# Antibody design against a RelE/ParE family toxin

The target is a bacterial type II toxin-antitoxin system RelE/ParE family toxin.

Target sequence: MYKIELRRQAIKDFKDIPSDYASLISKHIDLLEQNPRPTDSKKLKGDAGHSLRVGVYRVLYDIDDKVQLVTIYRIKHRREAYR

Starting antibody Fv, numbered sequentially along each chain: VH: QVQLQESGPGLVKPSETLSLTCTVSGGSLGGKGVHDGWIRQPPGKGLEWIGSIGYGDRTSYNPSLKSRVTISVDTSKNQFSLKMNSMTAADTAVYYCARIELIITVIRGRPKLVLKAYWGQGTLVTVSS VL: QSALTQPPSVSGAPGQRVAISCTGSSANTITVSVIHWYQQLPRTAPKLLIYGDNKRPSGVPDRFSGSQSGTSASLVITGLQPEDEADYFCQSFDPSLNAKVFGTGTKVTVL

In silico complex, binder last:
């Protein structure tokens, strides 16, 4: 199983999210332990990592398969992710 | 200790507007991670979420009730309110105000989410013809 | 807008195990949802019993547990006690509607 870590900015992003969405996002992040590349995730261009879709939010993360580590670096609203 | 208390009329005539107020003590309104809202329960039946208001006065409503429901805050009185238009006998229920609070703590470099819920005692609203 | 279906009632003798199911209207509702459970004692307001599928708030005995499998969530009460006689509701959040949804409710009777 993969280890999950959040960067400081992702923790700050989490605190600004409505509680129902924060709970839902937390569950989807935890599921990355078993499968770091679920069907709701896509690989981003230019080594920018991966984007997991949770409703109107996007969870941005990196995968290091060698050490089995997932690092969450941003959690953004969909409208901000298009910018 | 956060406490919530409903107030308002127990009797509403058909077609009129229900107005309920929830007074919060032991805490403030509108904080991040806090959602305040209304749930109702017809006698002998289940729970129905009406709507919530959160940080930045952001509201969300049950789609089936949205056309006739407004939730608002009055920070000067530490209160939030429900208005529901066009009441009918089907709207007879116990009305609860409730708070959902999400607390994010960091344990060993990983966030832990703790959810707390606070409910008022409920107030029966009867719609009589 | 997903309906959450629960059995109307379950019963057990003191000390026994009971389970309450919470089933969504489609496979996408339960497998990606977060389920909370509320206990409502007679003539009282509901109380949060389980949040985040399986987490117990402070003060909730460990005989209460939550789980999820496939299209269904479950609340399990082990060591059933007379004070557990109450109504139990599951609750989810539908992100497409930005709406909270309660289950139909289950009455637990202690024999």
């Amino acid at each position: 199983m993969y280890k999950i870590e959040l960067r400081r900015q992702a923790i700050k992003d989490f605190k600004d999210i409505p509680s129902d969405y924060a709970s839902l996002i937390s569950k989807h992040i935890d599921l990355l332990e078993q499968n770091p590349r679920p069907t709701d995730s896509k690989k981003l261009k230019g080594d920018a990592g991966h984007s997991l879709r949770v409703g109107v939010y996007r969870v941005l993360y990196d995968i290091d398969d060698k050490v089995q580590l997932v690092t969450i670096y941003r959690i953004k609203h969909r409208r901000e992710a298009y910018r | 200790q956060v406490q919530l208390q409903e107030s308002g009329p127990g009797l509403v005539k058909p077609s009129e507007t229900l107005s309920l107020t929830c007074t919060v003590s032991g805490g403030s309104l509108g904080g991040k991670g806090v959602h305040d809202g209304w749930i109702r329960q017809p006698p002998g039946k289940g729970l129905e979420w009406i709507g919530s208001i959160g940080y930045g006065d952001r509201t969300s409503y049950n789609p089936s009730l949205k056309s006739r429901v407004t939730i608002s805050v009055d920070t000067s009185k530490n209160q939030f309110s429900l208005k529901m238009n066009s009441m009918t006998a089907a709207d007879t229920a116990v009305y609860y105000c409730a708070r959902i609070e999400l607390i994010i703590t960091v344990i060993r470099g990983r966030p832990k989410l703790v959810l707390k819920a606070y409910w008022g005692q409920g107030t029966l609203v009867t719609v009589s013809s | 807008q997903s309906a959450l279906t629960q059995p109307p009632s379950v019963s057990g003798a003191p000390g026994q195990r009971v389970a309450i199911s919470c089933t969504g209207s489609s496979a996408n509702t339960i497998t990606v949802s977060v389920i909370h459970w509320y206990q409502q004692l007679p003539r009282t307001a509901p109380k949060l019993l389980i949040y985040g599928d399986n987490k117990r708030p402070s003060g909730v005995p460990d005989r209460f547990s939550g789980s999820q499998s496939g299209t269904s969530a479950s609340l399990v009460i082990t060591g059933l006690q007379p004070e557990d006689e109450a109504d139990y509701f599951c609750q989810s959040f539908d992100p497409s509607l930005n709406a909270k949804v309660f289950g139909t409710g289950t009455k637990v009777t202690v024999l």

All structures and effects on binding described here come from computation, not experiment.

## Trial 1

Problem: VH L102 in CDR-H3 rests on target S19, and VL V34 in CDR-L1 lies against the target's helical S23, L24 and K27. Does VH L102Y + VL V34R improve the predicted fit?

Solution: No, predicted binding worsens, and the starting sequence remains the working design. VH Y102 adds target P18 and a hydrogen bond to the I17 backbone. VL R34 bonds to target S26 and forms a salt bridge with D30, but leaves L24. The new polar contacts may not repay the lost hydrophobic one, though either swap could be responsible.

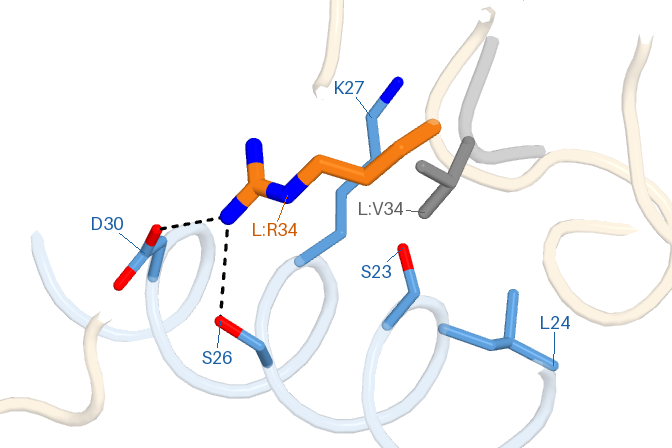
VL V34R beside target S23, L24, S26, K27 and D30, with the old side chain gray, the new one orange and target residues blue. Dashes in these pictures mark polar contacts in a single prediction; the text counts only contacts that most of the models share.

## Trial 2

Problem: VL V32 in CDR-L1 only grazes target L24 and H28. Tell me if VL V32A compromises predicted binding.

Solution: No, modelled binding is essentially intact. Alanine grazes the same residues, suggesting that valine's extra bulk contributes little. The swap is not kept.

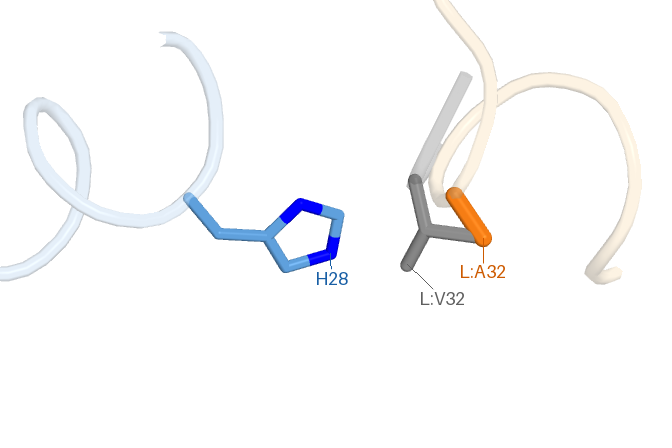
VL V32A near target H28.

## Trial 3

Problem: VH P111 in CDR-H3 sits against target L6, on a strand, and I11, on a helix. Explain whether VH P111V gains or loses predicted affinity.

Solution: It gains predicted affinity and becomes the working design. Valine keeps target L6 and trades I11 for F14, which VH L113 releases. A branched hydrophobic side chain may suit this nonpolar patch better, and removing proline may also relax the loop.

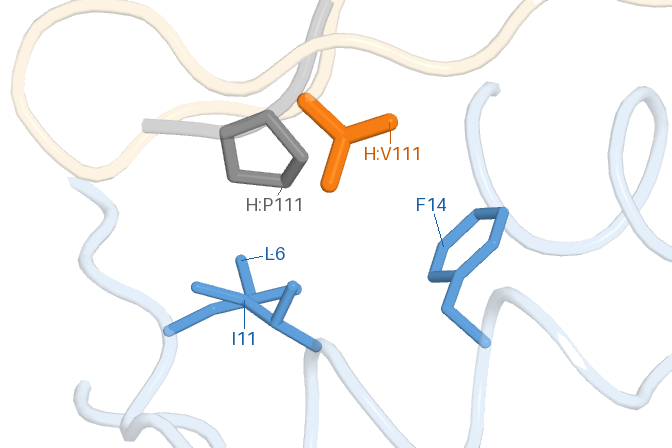
VH P111V with target L6, I11 and F14.

## Trial 4

Problem: In CDR-L1, VL T31 has a backbone hydrogen bond with target K27, while VL D53 in CDR-L2 forms a salt bridge with that lysine. State how VL T31K + D53T alters the modelled interaction.

Solution: The modelled interaction is diminished, so the pair is dropped. Both new residues merely brush target K27. Removing a negative charge and adding a positive one probably makes this site less welcoming to a lysine.

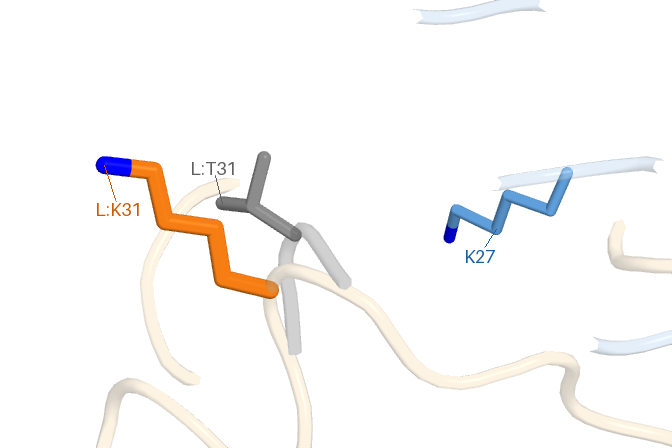
VL T31K beside target K27.

## Trial 5

Problem: VH R58 in CDR-H2 skims target D16 and P18, and VL F93 in CDR-L3 presses against target D20 and Y21. Which direction does predicted affinity move with VH R58K + VL F93Y?

Solution: Sharply downward in the model, and neither swap is kept. VH K58 makes no lasting contact, while VL Y93 retains target D20 and Y21. The antibody settles differently, gaining hydrogen bonds to target K15 and D20 but losing those to S19 and L6, along with the I4 contact. Accommodating the added hydroxyl might drive this, but the swaps are not separated.

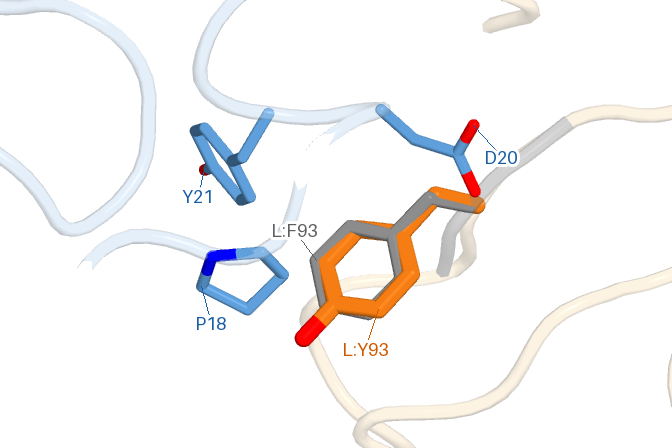
VL F93Y with target P18, D20 and Y21, the earlier binder superimposed on the new pose.

## Trial 6

Problem: VH R58 lies at the fringe of target D16 and P18, and VL I30 in CDR-L1 just reaches target K27. Choose one label for the predicted effect of VH R58Y + VL I30V: beneficial, detrimental, or neutral.

Solution: Roughly neutral, by prediction. VH Y58 settles against target P18, and VL V30 stays marginal. Both positions seem peripheral, and the working design stands.

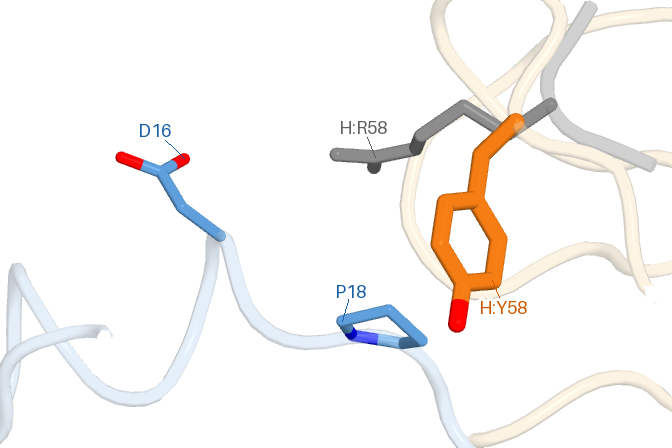
VH R58Y near target D16 and P18.

## Trial 7

Problem: VH R110 in CDR-H3 leans on target I4 and forms salt bridges with D30 and E33. Does VH R110Y improve the modelled fit?

Solution: No, predicted binding worsens, and arginine stays. Tyrosine contacts target K3 and hydrogen-bonds to E33, but gives up I4 and the salt bridges. A neutral ring is probably a poor substitute for a positive charge beside these acidic residues.

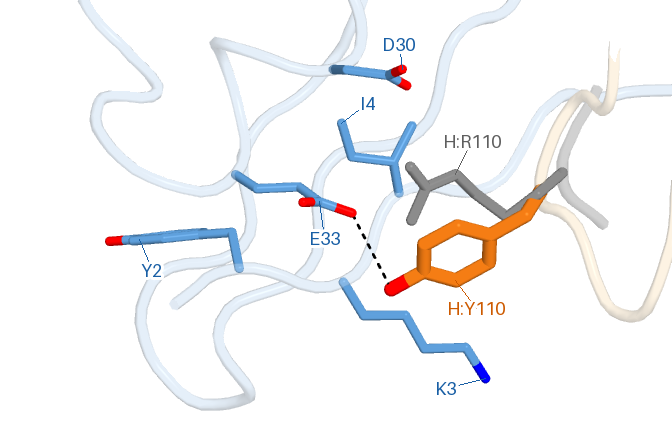
VH R110Y with target Y2, K3, I4, D30 and E33.

## Trial 8

Problem: In the working design, VH L113 in CDR-H3 lies along target S23 and S26, and VL V32 touches target H28. Tell me if VH L113T + VL V32E compromises predicted binding.

Solution: Yes, predicted binding suffers, and the pair is discarded. VH T113 contacts target F14 instead of the serines, and VL E32 only grazes target L24 and H28. The VH R110 contact with target I4 and the VL T31 bond to target K27 also go. Since alanine is tolerated at VL 32, losing valine alone is an unlikely cause; the new charge or the shorter VH 113 side chain is more plausible.

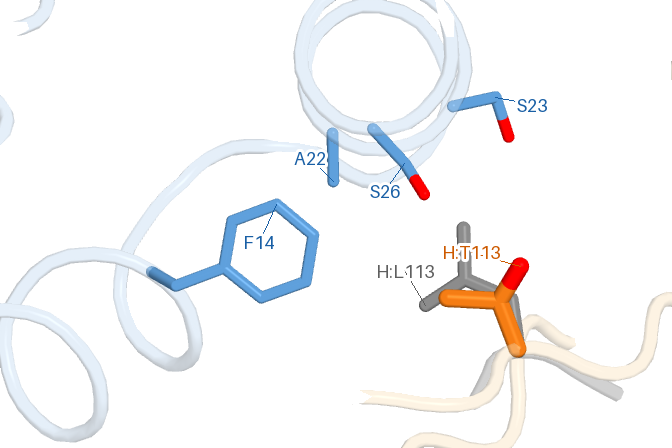
VH L113T with target F14, A22, S23 and S26.

## Trial 9

Problem: VH L113 covers target S23 and S26, while VL V34 meets target S23, L24 and K27. Explain whether VH L113I + VL V34A gains or loses predicted affinity.

Solution: It loses a great deal of predicted affinity and is set aside. VH I113 keeps only target S26, and VL A34 hardly reaches target S23 and L24. Farther away, the I4 contact and backbone hydrogen bonds with target L6 and K27 disappear. Thinning the packing on this helix from both chains may loosen the wider interface.

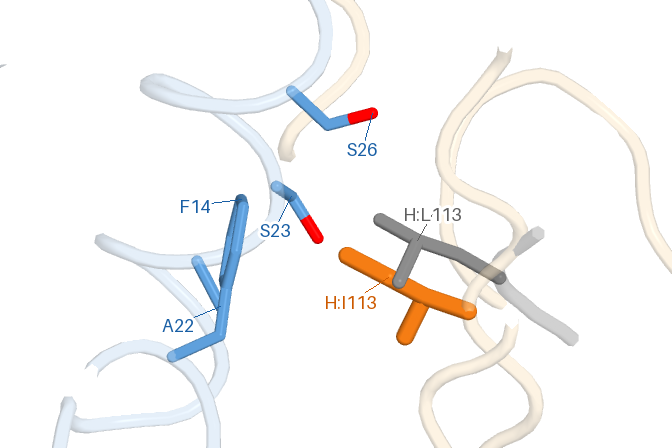
VH L113I with target F14, A22, S23 and S26.

## Trial 10

Problem: VH G33 in CDR-H1 sits just within reach of target S19, and VH I104 in CDR-H3 rests against target F14 and K15. State how VH G33H + I104T alters the predicted interaction.

Solution: The predicted interaction is about the same, and the pair is not adopted. VH H33 lies against target K15 and bonds to its backbone, while VH T104 largely lets go of target F14 and K15. VH L113 picks up F14, and some contact with target S19 and Y21 is lost. The gains and losses may cancel.

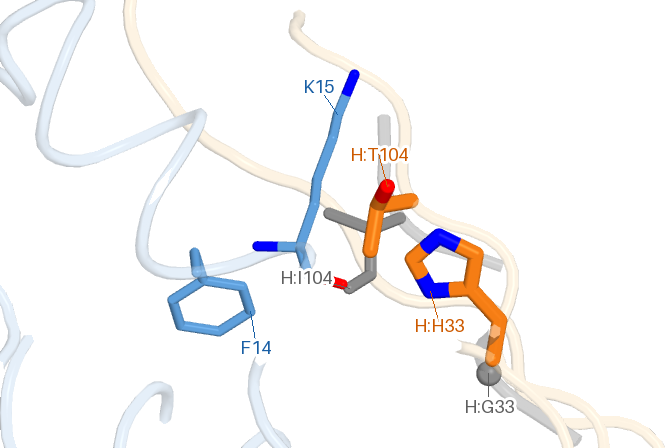
VH G33H + I104T beside target F14 and K15.

## Trial 11

Problem: VL V34 nestles against target S23, L24 and K27. Which direction does computed affinity move with VL V34F?

Solution: Downward in the model, so valine stays. The ring reaches target D20 and keeps S23 and L24, but leaves K27. CDR-H3 gains contacts with target I11 and F14, yet VH loses I4 and its hydrogen bonds to S19 and L6. Together with the arginine and alanine variants, this suggests a site that suits valine's size.

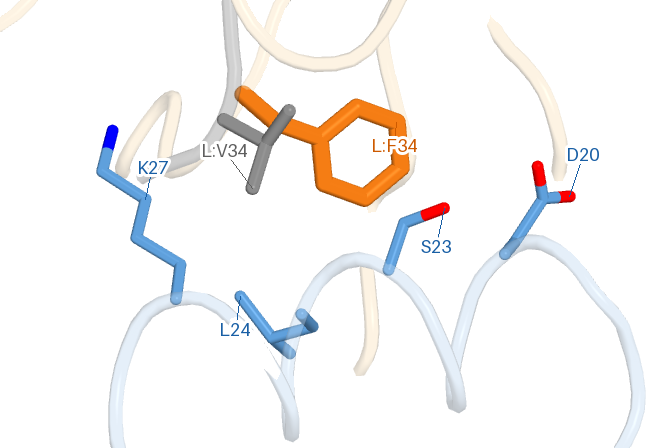
VL V34F with target D20, S23, L24 and K27.

## Trial 12

Problem: VL N98 in CDR-L3 makes only glancing contact with target Y21. Is VL N98R predicted to be beneficial, detrimental, or neutral?

Solution: Detrimental, by prediction, and the swap is dropped. Arginine has the same faint contact with target Y21, so the contacts do not explain the decline.

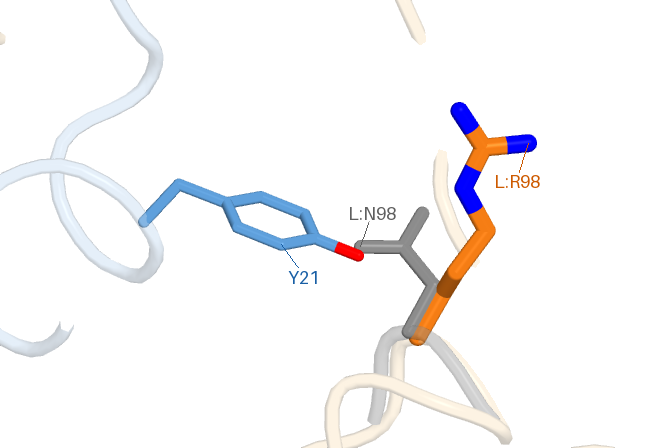
VL N98R near target Y21.

## Trial 13

Problem: VL F93 lays its ring against target D20 and Y21. Does VL F93P improve predicted complementarity?

Solution: No, predicted binding worsens greatly, and phenylalanine stays. Proline keeps target D20 but loses Y21, and the VL T31 bond to target K27 disappears. Lost aromatic packing and a constrained backbone may both contribute. A ring alone may not suffice, since the tyrosine variant in trial 5 also fares badly, albeit with a second swap.

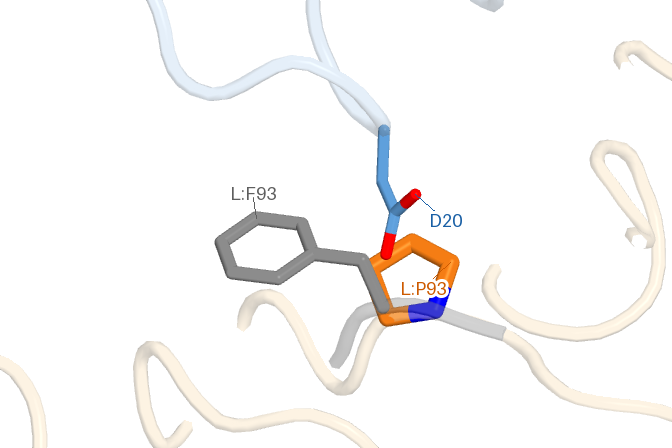
VL F93P beside target D20, the earlier binder superimposed on the new pose.

## Trial 14

Problem: VH G109 in CDR-H3 forms a backbone-to-backbone hydrogen bond with target L6, and VL K100 in CDR-L3 forms a salt bridge with target D20. Tell me if VH G109L + VL K100R compromises predicted binding.

Solution: It doesn't; predicted binding strengthens, and both swaps join VH P111V in the working design. VH L109 keeps the backbone bond and adds contact with target E5. VL R100 keeps the salt bridge and also lies against target D20, while VH G33 gains a backbone hydrogen bond with target S19. Adding packing while preserving polar contacts is the likely benefit, though neither swap can be credited alone.

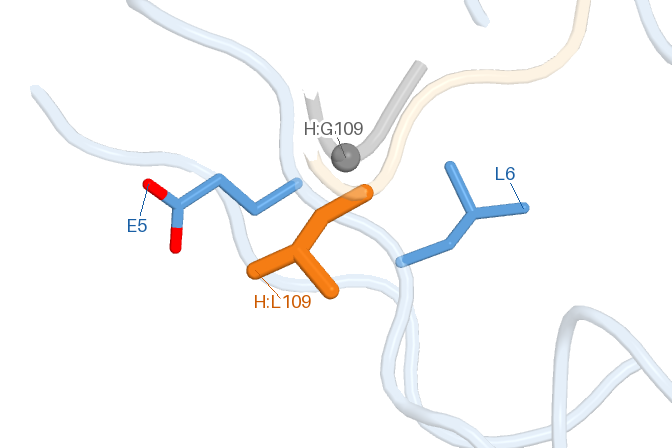
VH G109L with target E5 and L6.

## Trial 15

Problem: VH R110 engages target I4, D30 and E33, and VH V111 now rests mainly on target F14. Explain whether VH R110F + V111A gains or loses predicted affinity.

Solution: It loses predicted affinity by a wide margin, and the working design stands. VH F110 touches target K3 and I4 but cannot form salt bridges, and VH A111 contacts target L6 instead of F14. The VH G33 bond to target S19 also goes. Losing the charge probably hurts, as in trial 7, and thinner hydrophobic packing may add to the cost.

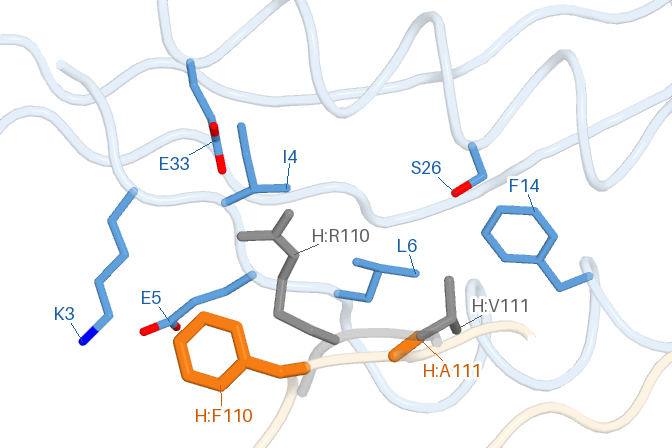
VH R110F + V111A with target K3, I4, E5, L6, F14, S26 and E33.

## Trial 16

Problem: VH V111 sits against target F14. State how VH V111Y alters the modelled interaction.

Solution: The modelled interaction is diminished, and valine stays. Tyrosine reaches target L6, F14, S26 and I29 and hydrogen-bonds to S26 and D30. However, neighboring VH R110 loses target I4 and its salt bridge to D30. The large ring seems to gain its contacts at the arginine's expense.

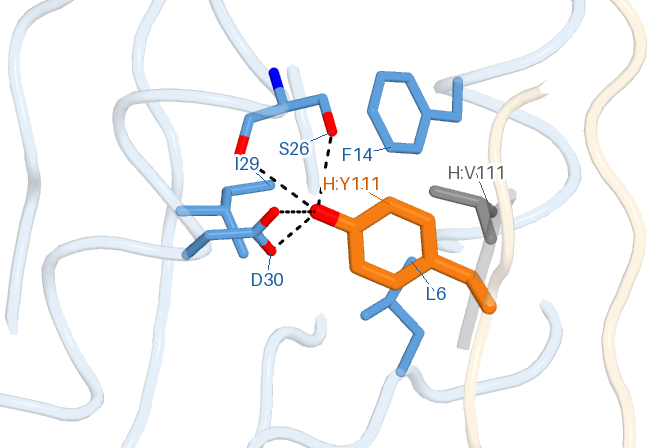
VH V111Y with target L6, F14, S26, I29 and D30.

## The final design and what the target wants

The best design carries VH G109L + P111V and VL K100R. It is predicted to bind better than the starting antibody, with a confidently modelled interface.

Final sequence: VH: QVQLQESGPGLVKPSETLSLTCTVSGGSLGGKGVHDGWIRQPPGKGLEWIGSIGYGDRTSYNPSLKSRVTISVDTSKNQFSLKMNSMTAADTAVYYCARIELIITVIRLRVKLVLKAYWGQGTLVTVSS VL: QSALTQPPSVSGAPGQRVAISCTGSSANTITVSVIHWYQQLPRTAPKLLIYGDNKRPSGVPDRFSGSQSGTSASLVITGLQPEDEADYFCQSFDPSLNARVFGTGTKVTVL

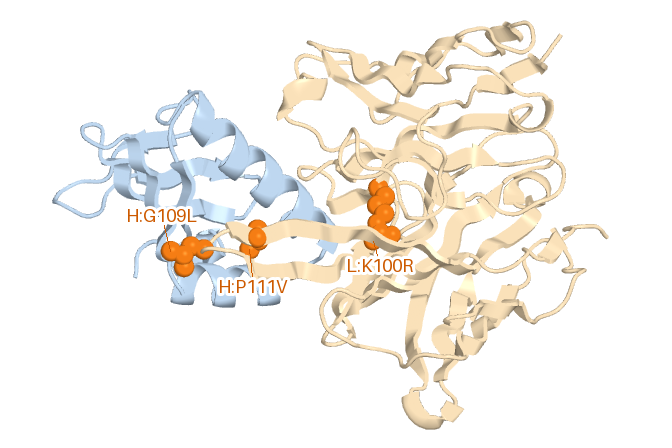
The whole final complex, with the target pale blue, the binder pale orange and side chains that differ from the start as orange spheres.

In CDR-H3, the predictions favor arginine at VH 110, facing target D30 and E33, and a compact hydrophobic valine at VH 111 against target F14. VH 109 bonds to the target L6 backbone and accommodates leucine. Leucine is also favored at VH 113, along target S23 and S26, although its replacements are only tested in pairs.

On VL, the predictions favor valine at 34 against target S23, L24 and K27, and phenylalanine at 93 against target D20 and Y21. They also favor complementary charges: aspartate at VL 53 for target K27, and a positive residue at VL 100, arginine in the best design, for target D20. VL 30, VL 32 and VH 58 tolerate some changes without a predicted gain.

The models argue against aromatic rings at VH 110, VH 111 or VL 34, proline at VL 93, arginine at VL 98, and shifting the charge around target K27 toward positive. Extra contacts do not guarantee better predicted binding, especially when they displace existing salt bridges or backbone hydrogen bonds.